Student: A lone phenylalanine sits near the end of this target, a DUF6285 domain-containing protein from Marinobacter, in a site rich in leucines and arginines. What suits that surface?

Target sequence: MINEPDSRDLLTEARQVLLDSLVPDLAGEHKYQALMIANAMGMAIREIEQRAQGEPEATDRSLSKFMAGHQLPDDPSKGEQTLARALRDRRLDGDDPELRSVLKGMTEARLRINNPGFLK

Starting minibinder: DEDLEYLKFVVANHLRVYGGGVPDLSKQLKKAVKNRDKKKALEVVGKMIEKSPKFYYLEVMIRVYLP

Here is the predicted structure of the unmutated complex.
């Protein structure tokens, strides 16, 4: 059962008030700070939407499959740390096309949240 | 060349989100990547990781895309 208002509703309304009612009356550093807060709210809304659509789980599955195929620990909370160690230790080759494909997918997932205009 | 431009974008974008608490290190990292200085870039990102595990992603990307 979904509670109302949910997190997306709360953030959407707060962001709208900030952008429409507060930012126009601000200047200088305070306007910049308010715009950064609004941007953070937008990223949070998009992250909630992506999670509801299952996209983080699909990205995690792609990384987990890669990790299992290379006999690396499959802890999703430490995936980047594990990759960094494997690269340091030369257990992974930076030119591996499968690795590069997984990394591009991870980057695109981040961009859908923090810079979706780039992906057009 | 293509790898470097991709890495520069990835670094700038990640630092826009997570770099606010480490402004001096963020500046050093962007400079090191721009100058293709892999040793310096890895040194700087190592210090950033001490502040936050969010920077492991940048270590991975540097090791893959910066020759």
């Amino acid at each position: 059962m979904i509670n109302e208002p949910d997190s997306r509703d709360l953030l959407t309304e707060a962001r709208q008030v900030l952008l429409d009612s507060l930012v126009p009356d601000l200047a200088g550093e305070h306007k910049y700070q308010a715009l950064m807060i609004a941007n953070a709210m937008g990223m949070a809304i998009r992250e909630i939407e992506q999670r509801a659509q299952g996209e983080p789980e699909a990205t995690d599955r792609s990384l987990s499959k890669f990790m299992a195929g290379h006999q690396l620990p499959d802890d999703p909370s430490k995936g980047e740390q594990t990759l960094a160690r494997a690269l340091r230790d030369r257990r992974l080759d930076g030119d591996d096309p499968e690795l590069r494909s997984v990394l591009k997918g991870m980057t695109e997932a981040r961009l859908r949240i923090n810079n979706p205009g780039f992906l057009k | 060349d293509e790898d470097l431009e991709y890495l520069k974008f990835v670094v700038a974008n990640h630092l826009r989100v997570y770099g606010g608490g480490v402004p001096d290190l963020s500046k050093q990292l962007k400079k090191a990547v721009k100058n293709r200085d892999k040793k310096k870039a890895l040194e700087v990102v190592g210090k950033m990781i001490e502040k936050s595990p969010k920077f492991y992603y940048l270590e991975v990307m540097i090791r893959v895309y910066l020759p």

Tutor: That is target F118. The binder's first helix lies against it, while its fourth helix covers target L83, A84, L87 and L103, flanked by target R88 and R100. Every structure, gain, loss and tie here is a computational estimate rather than a measurement. Each round changes the incumbent, the best binder so far, and only improvements carry forward.

Student: Is V to R at position 60 something I'd regret ordering?

Tutor: Probably; predicted binding gets far worse. V60 nestles among target L83, A84, L87 and L103, whereas the arginine variant has no reliable bound structure. A long, charged side chain likely fits that greasy patch poorly.

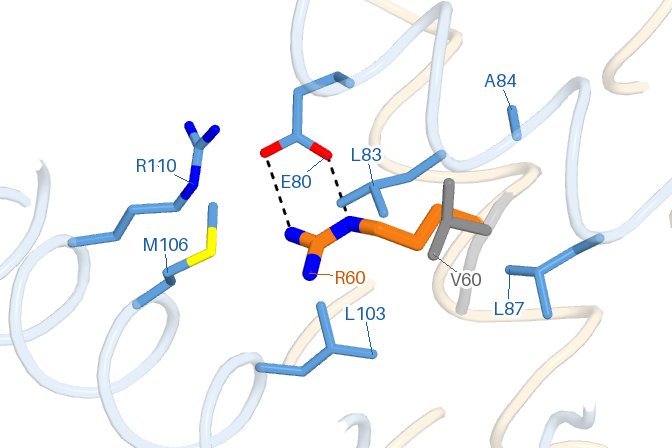
V to R at position 60, with the old side chain gray, the new one orange, and target residues including L83, A84, L87 and L103 blue. Each close-up shows one of several predicted models, with close polar atoms joined by dashes; the description keeps to bonds found in a majority of the models.

Student: Rate F to V at position 9, Y to I at 57, M to L at 61 and Y to F at 65: helps, hurts, or neutral?

Tutor: About neutral, as modelled. V9 loses target L111, and I57 loses target R110 and the hydrogen bond to T107. Meanwhile, L61 shifts from target L103 to T107, and F65 adds target L103 and K104. The gains may offset the losses.

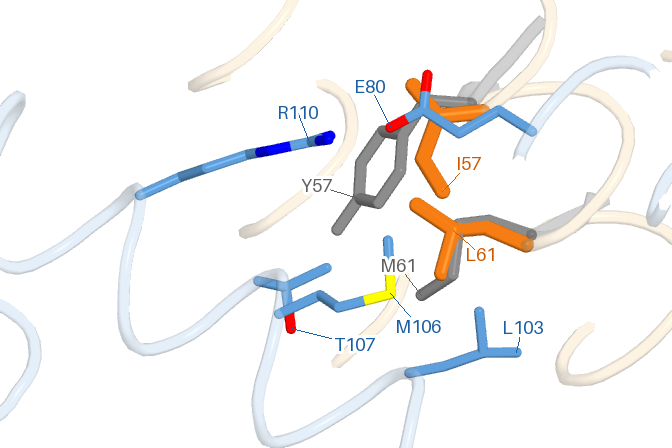
Y to I at position 57 and M to L at 61, with target E80, L103, T107 and R110.

Student: How does the variant with N to D at position 13 bind compared with the incumbent?

Tutor: It is predicted to bind more tightly, and becomes the incumbent. N13 hydrogen-bonds to target N114 and N115; D13 keeps the N115 bond and rests against target L111. The carboxylate may accept that hydrogen bond more strongly than the amide does.

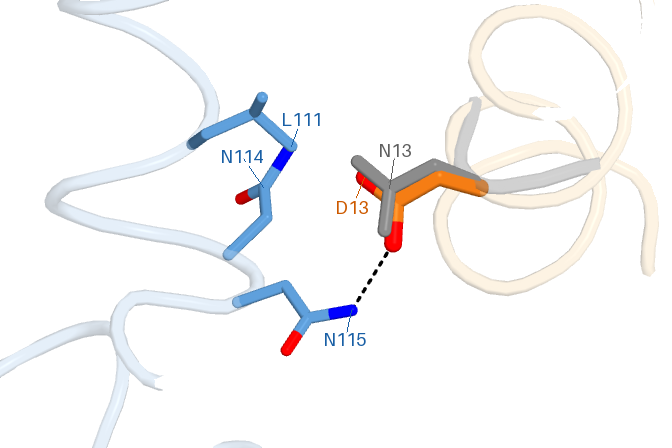
N to D at position 13, with target L111, N114 and N115.

Student: Would I regret F to V at position 9, Y to H at 57 and V to R at 64?

Tutor: Probably; computed binding is much worse, and no dependable complex emerges. V64 normally tucks against target L87, G94, R100 and L103, where arginine could bring crowding and charge repulsion. But the changes at 9 and 57 also alter contacting rings, so the cause isn't isolated.

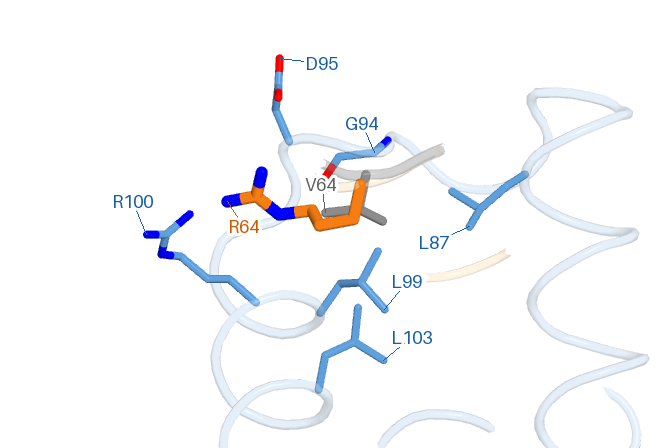
V to R at position 64, with target L87, G94, R100 and L103.

Student: Rate D to N at position 3, F to W at 9 and R to H at 63.

Tutor: The set hurts predicted binding. Neutral N3 gives up the salt bridge to target R100, and binder D13 loses its bond to target N115. W9 and H63 keep their predecessors' packing partners, so the lost polar contacts are plausible causes.

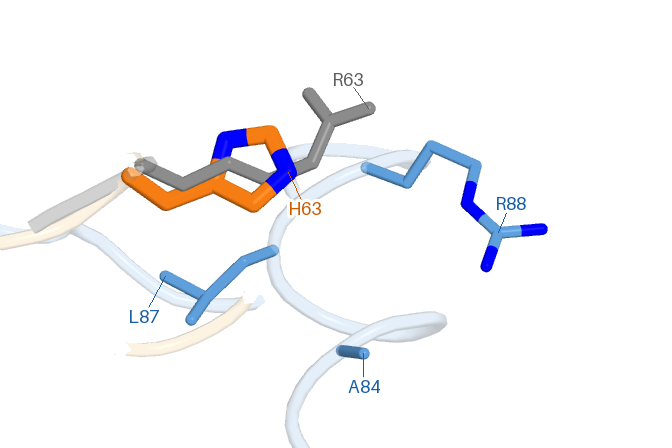
R to H at position 63, with target A84, L87 and R88.

Student: Describe binding with M to F at position 61.

Tutor: It is expected to be weaker than the incumbent's. Either side chain meets target L103, but binder D13 loses its bond to target N115, and E59 stops packing against target R88. Despite new contacts elsewhere, the rigid ring may seat the binder less well.

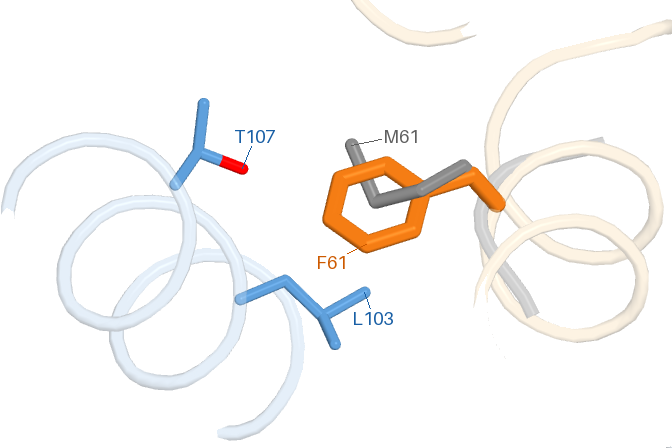
M to F at position 61, with target L103 and T107.

Student: Would I regret ordering F to P at position 9?

Tutor: Not really; predicted binding is about unchanged, so the incumbent stays. Proline keeps target F118 but loses L111, while binder V10 gains target T107. Proline often strains a helix, yet it seems tolerated here, and the large ring appears dispensable.

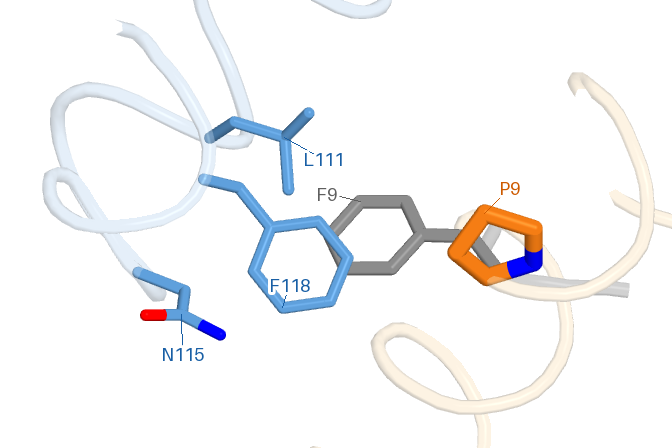
F to P at position 9, with target L111, N115 and F118.

Student: M to L at position 61: helps, hurts, or neutral?

Tutor: Neutral in the predictions. Leucine lies against target L103 as methionine does, and binder V10 and Y57 gain packing on target T107. E59 loses packing on target R88, as with F61, but the D13 hydrogen bond survives. An aliphatic side chain seems easier to accommodate than a ring.

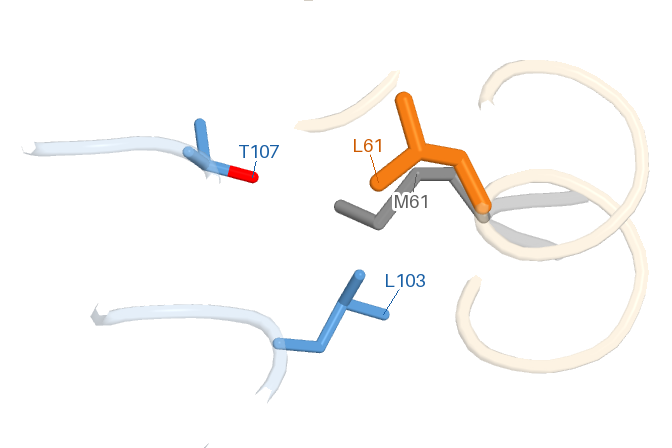
M to L at position 61, with target L103 and T107.

Student: How does binding compare with Y to F at position 56, Y to M at 57, E to K at 59 and V to I at 60?

Tutor: It is predicted to be far weaker, with no trustworthy docked arrangement. E59 forms a salt bridge with target R88, which lysine would tend to repel, and M57 lacks the hydroxyl that can bond to target T107. Either could matter, as could the changes at 56 and 60.

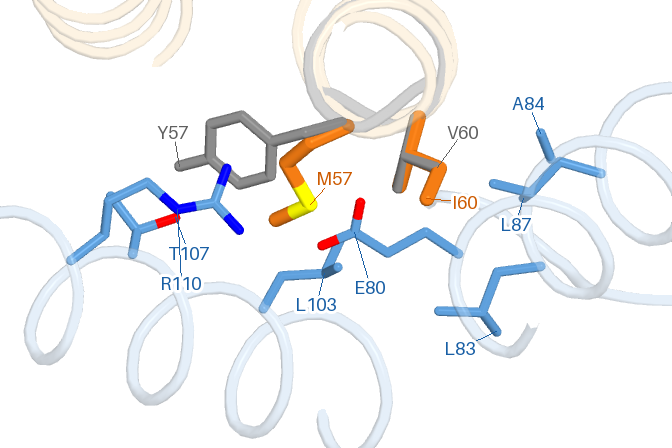
V to I at position 60 and Y to M at 57, with target E80, L83, L87, L103 and T107.

Student: Would I regret Y to D at position 6, R to Y at 16 and R to H at 63?

Tutor: Probably; modelled binding gets worse. R16 hydrogen-bonds to the backbone of target N114, whereas Y16 reaches target M36 and N39 instead. H63 loses target R88, and position 6 only grazes the target either way. Binder D13 also switches its bond from target N115 to N114, suggesting a less favorable seating of the first helix.

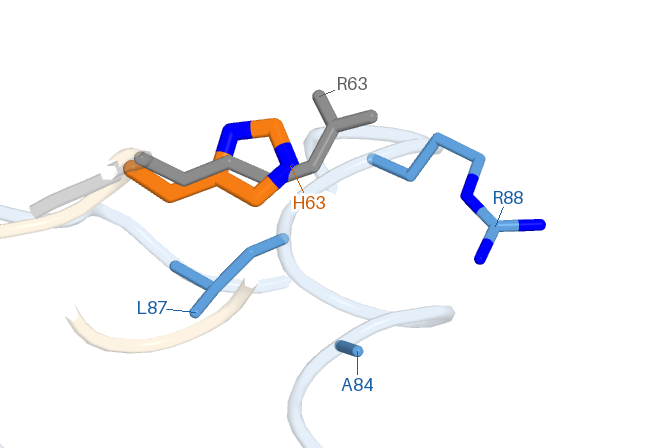
R to H at position 63, with target A84, L87 and R88.

Student: Rate R to K at position 16, R to K at 63 and Y to Q at 65.

Tutor: Together they hurt computed binding. K16 loses the backbone bond to target N114, K63 keeps only target L87, and Q65 scarcely reaches target R100. Binder D3 loses its salt bridge, and D13 again swaps partners. Preserving charge need not preserve contacts, though no one change can be blamed.

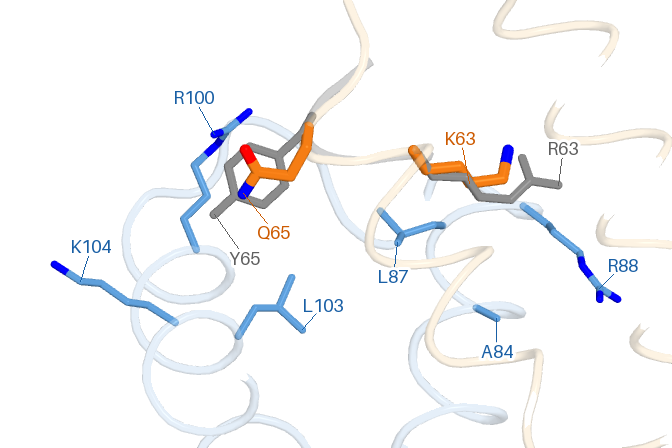
R to K at position 63 and Y to Q at 65, with target L87, R88 and R100.

Student: Describe binding with F to P at position 9, H to F at 14, V to A at 45 and M to L at 61.

Tutor: It is predicted to be tighter, and all four enter the incumbent. H14 only brushes target R110, while F14 packs against it, as aromatic rings often do with arginine. P9 keeps target F118, L61 keeps target L103, and binder V10 gains target T107 and F118. A45 makes no lasting contact. Since P9 and L61 are each neutral alone, F14 is a plausible contributor, but this round doesn't isolate it.

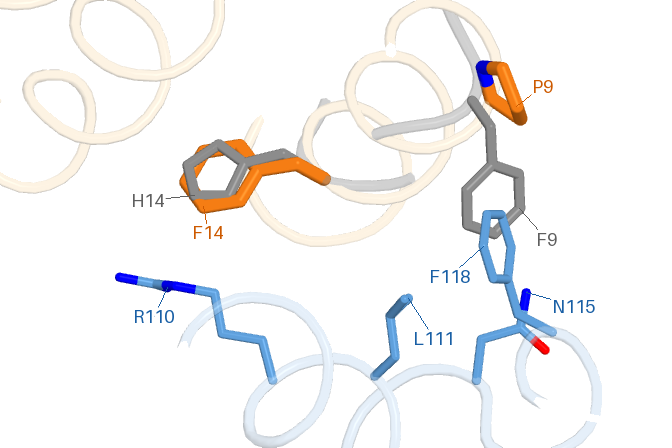
F to P at position 9 and H to F at 14, with target R110, L111, N115 and F118.

Student: Is E to Q at position 59 an order I'd regret?

Tutor: Probably; predicted binding falls sharply, leaving no convincing bound structure. E59 lies against target A84 and pairs with target R88. Glutamine has nearly the same shape without the charge, which suggests that the salt bridge is an anchor.

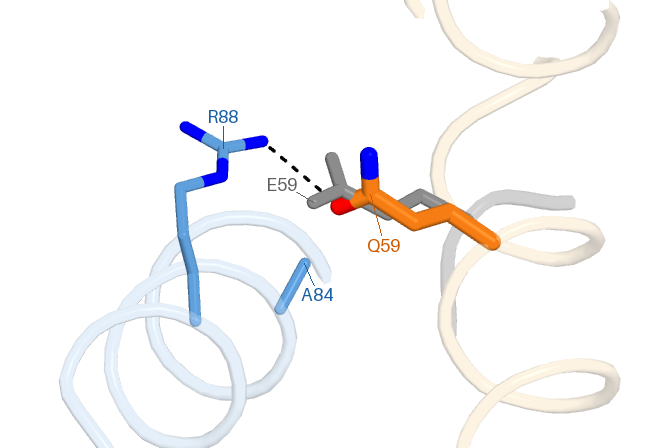
E to Q at position 59, with target A84 and R88.

Student: V to L at position 64: helps, hurts, or neutral?

Tutor: It hurts greatly in the predictions. Leucine keeps most of valine's contacts, including the backbone hydrogen bond to target R100, but loses target G94, while binder Y65 leaves target L103. Extra bulk may crowd the helix end, though these modest differences don't explain so large a drop.

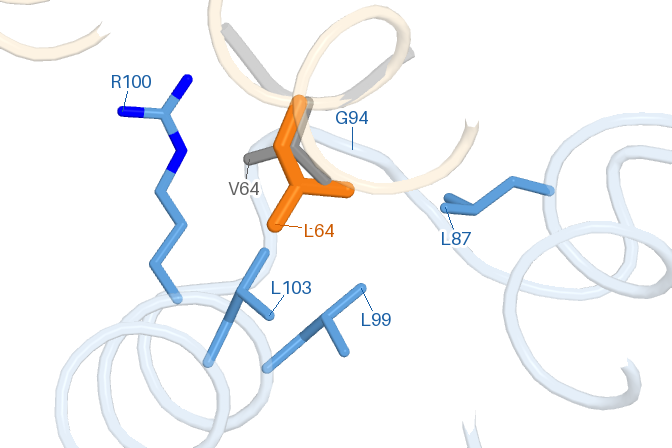
V to L at position 64, with target L87, G94, L99, R100 and L103.

Student: How does binding compare with L to N at position 4, K to E at 39 and R to Y at 63?

Tutor: It is computed to be tighter, making this the incumbent. R63 holds a positive charge beside target R88; Y63 still packs against target L87 and R88 without that repulsion. Binder Y56 gains target A84, although V64 loses target L87 and G94. Charge relief is a reasonable inference, but binder N4 and E39 could contribute despite having no stable target contacts.

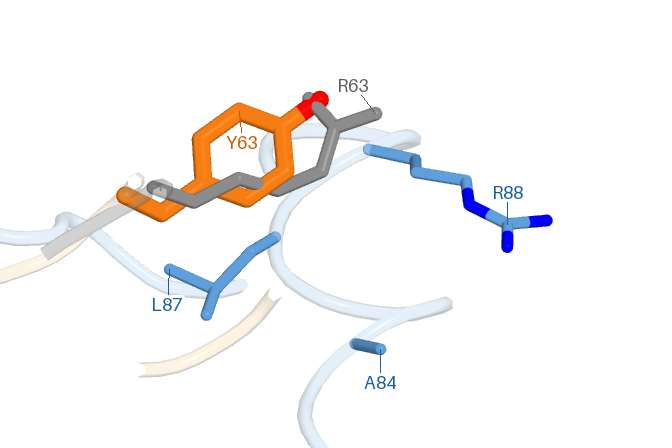
R to Y at position 63, with target A84, L87 and R88.

Student: Would I regret F to L at position 14?

Tutor: Probably; expected binding is far worse. Leucine hardly reaches target R110, where the ring rests, and binder L61 and Y65 both lose target L103. Being hydrophobic seems insufficient here; the flat aromatic face likely matters.

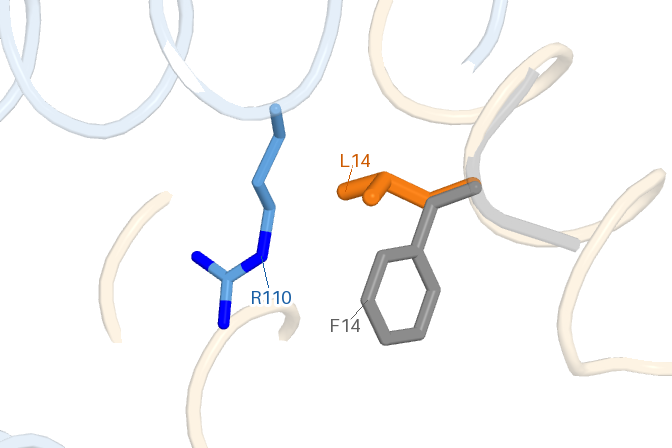
F to L at position 14, with target R110.

Student: Rate Y to Q at position 6.

Tutor: It hurts modelled binding. Y6 only skims target K104 and T107, and Q6 has no persistent contact. Such light contacts don't readily explain the loss.

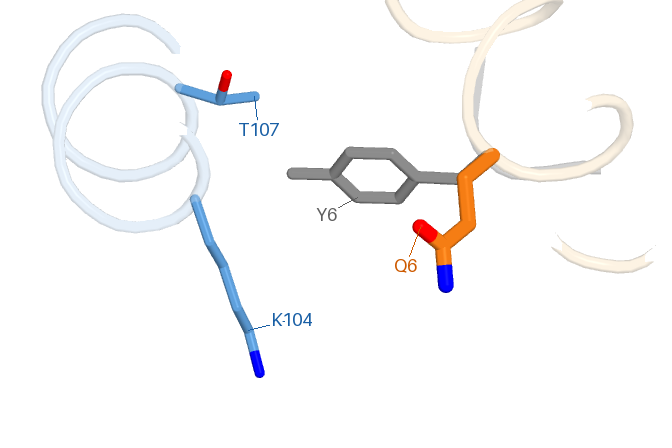
Y to Q at position 6, with target K104 and T107.

Student: Describe binding with Y to A at position 57, V to L at 60, L to N at 61 and V to E at 64.

Tutor: It is predicted to be much weaker than the incumbent's. A57 gives up close packing against target E80, L103, T107 and R110, and L60 trades target L87 for E80. N61 and E64 both hydrogen-bond to target T107, but binder Y65 loses target R100 and L103. The new bonds probably cannot repay the lost packing and the cost of burying polar groups.

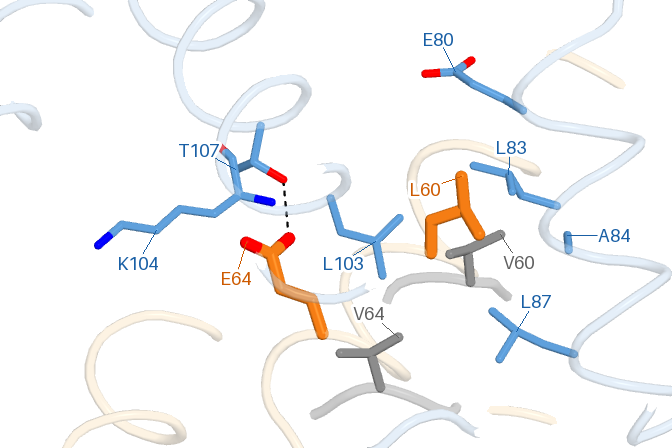
V to L at position 60 and V to E at 64, with target E80, L83, L87, L103, K104 and T107.

Student: Which design comes out best overall?

Tutor: The incumbent from round 15, predicted to bind far better than the start. It carries L to N at position 4, F to P at 9, N to D at 13, H to F at 14, K to E at 39, V to A at 45, M to L at 61 and R to Y at 63.

Final sequence: DEDNEYLKPVVADFLRVYGGGVPDLSKQLKKAVKNRDKEKALEVAGKMIEKSPKFYYLEVLIYVYLP

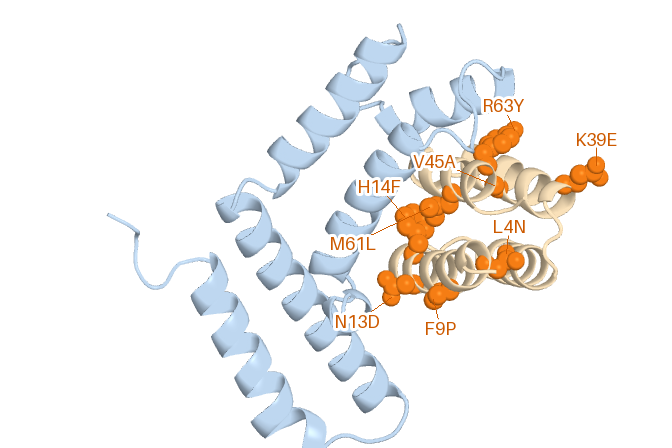
The whole final complex, with the target pale blue, the binder pale orange, and side chains that differ from the start as orange spheres.

Student: So what does this target want from a binder?

Tutor: On the fourth helix, the predictions favor compact valines at 60 and 64 against the target's leucine patch, with leucine or methionine at 61. They favor a negative charge at 59 for target R88. The best design also places Y63 beside that arginine and keeps tyrosines at 56, 57 and 65, though none is tested alone.

On the first helix, they favor an aromatic ring at 14 against target R110, aspartate at 13 for target N115, and tyrosine over glutamine at 6. D3 and R16 look worth keeping for target R100 and N114, while position 9 tolerates a smaller side chain beside target F118.

They argue against charge within the leucine patch, extra bulk at 61 or 64, neutralizing 59, and trading the ring at 14 for leucine.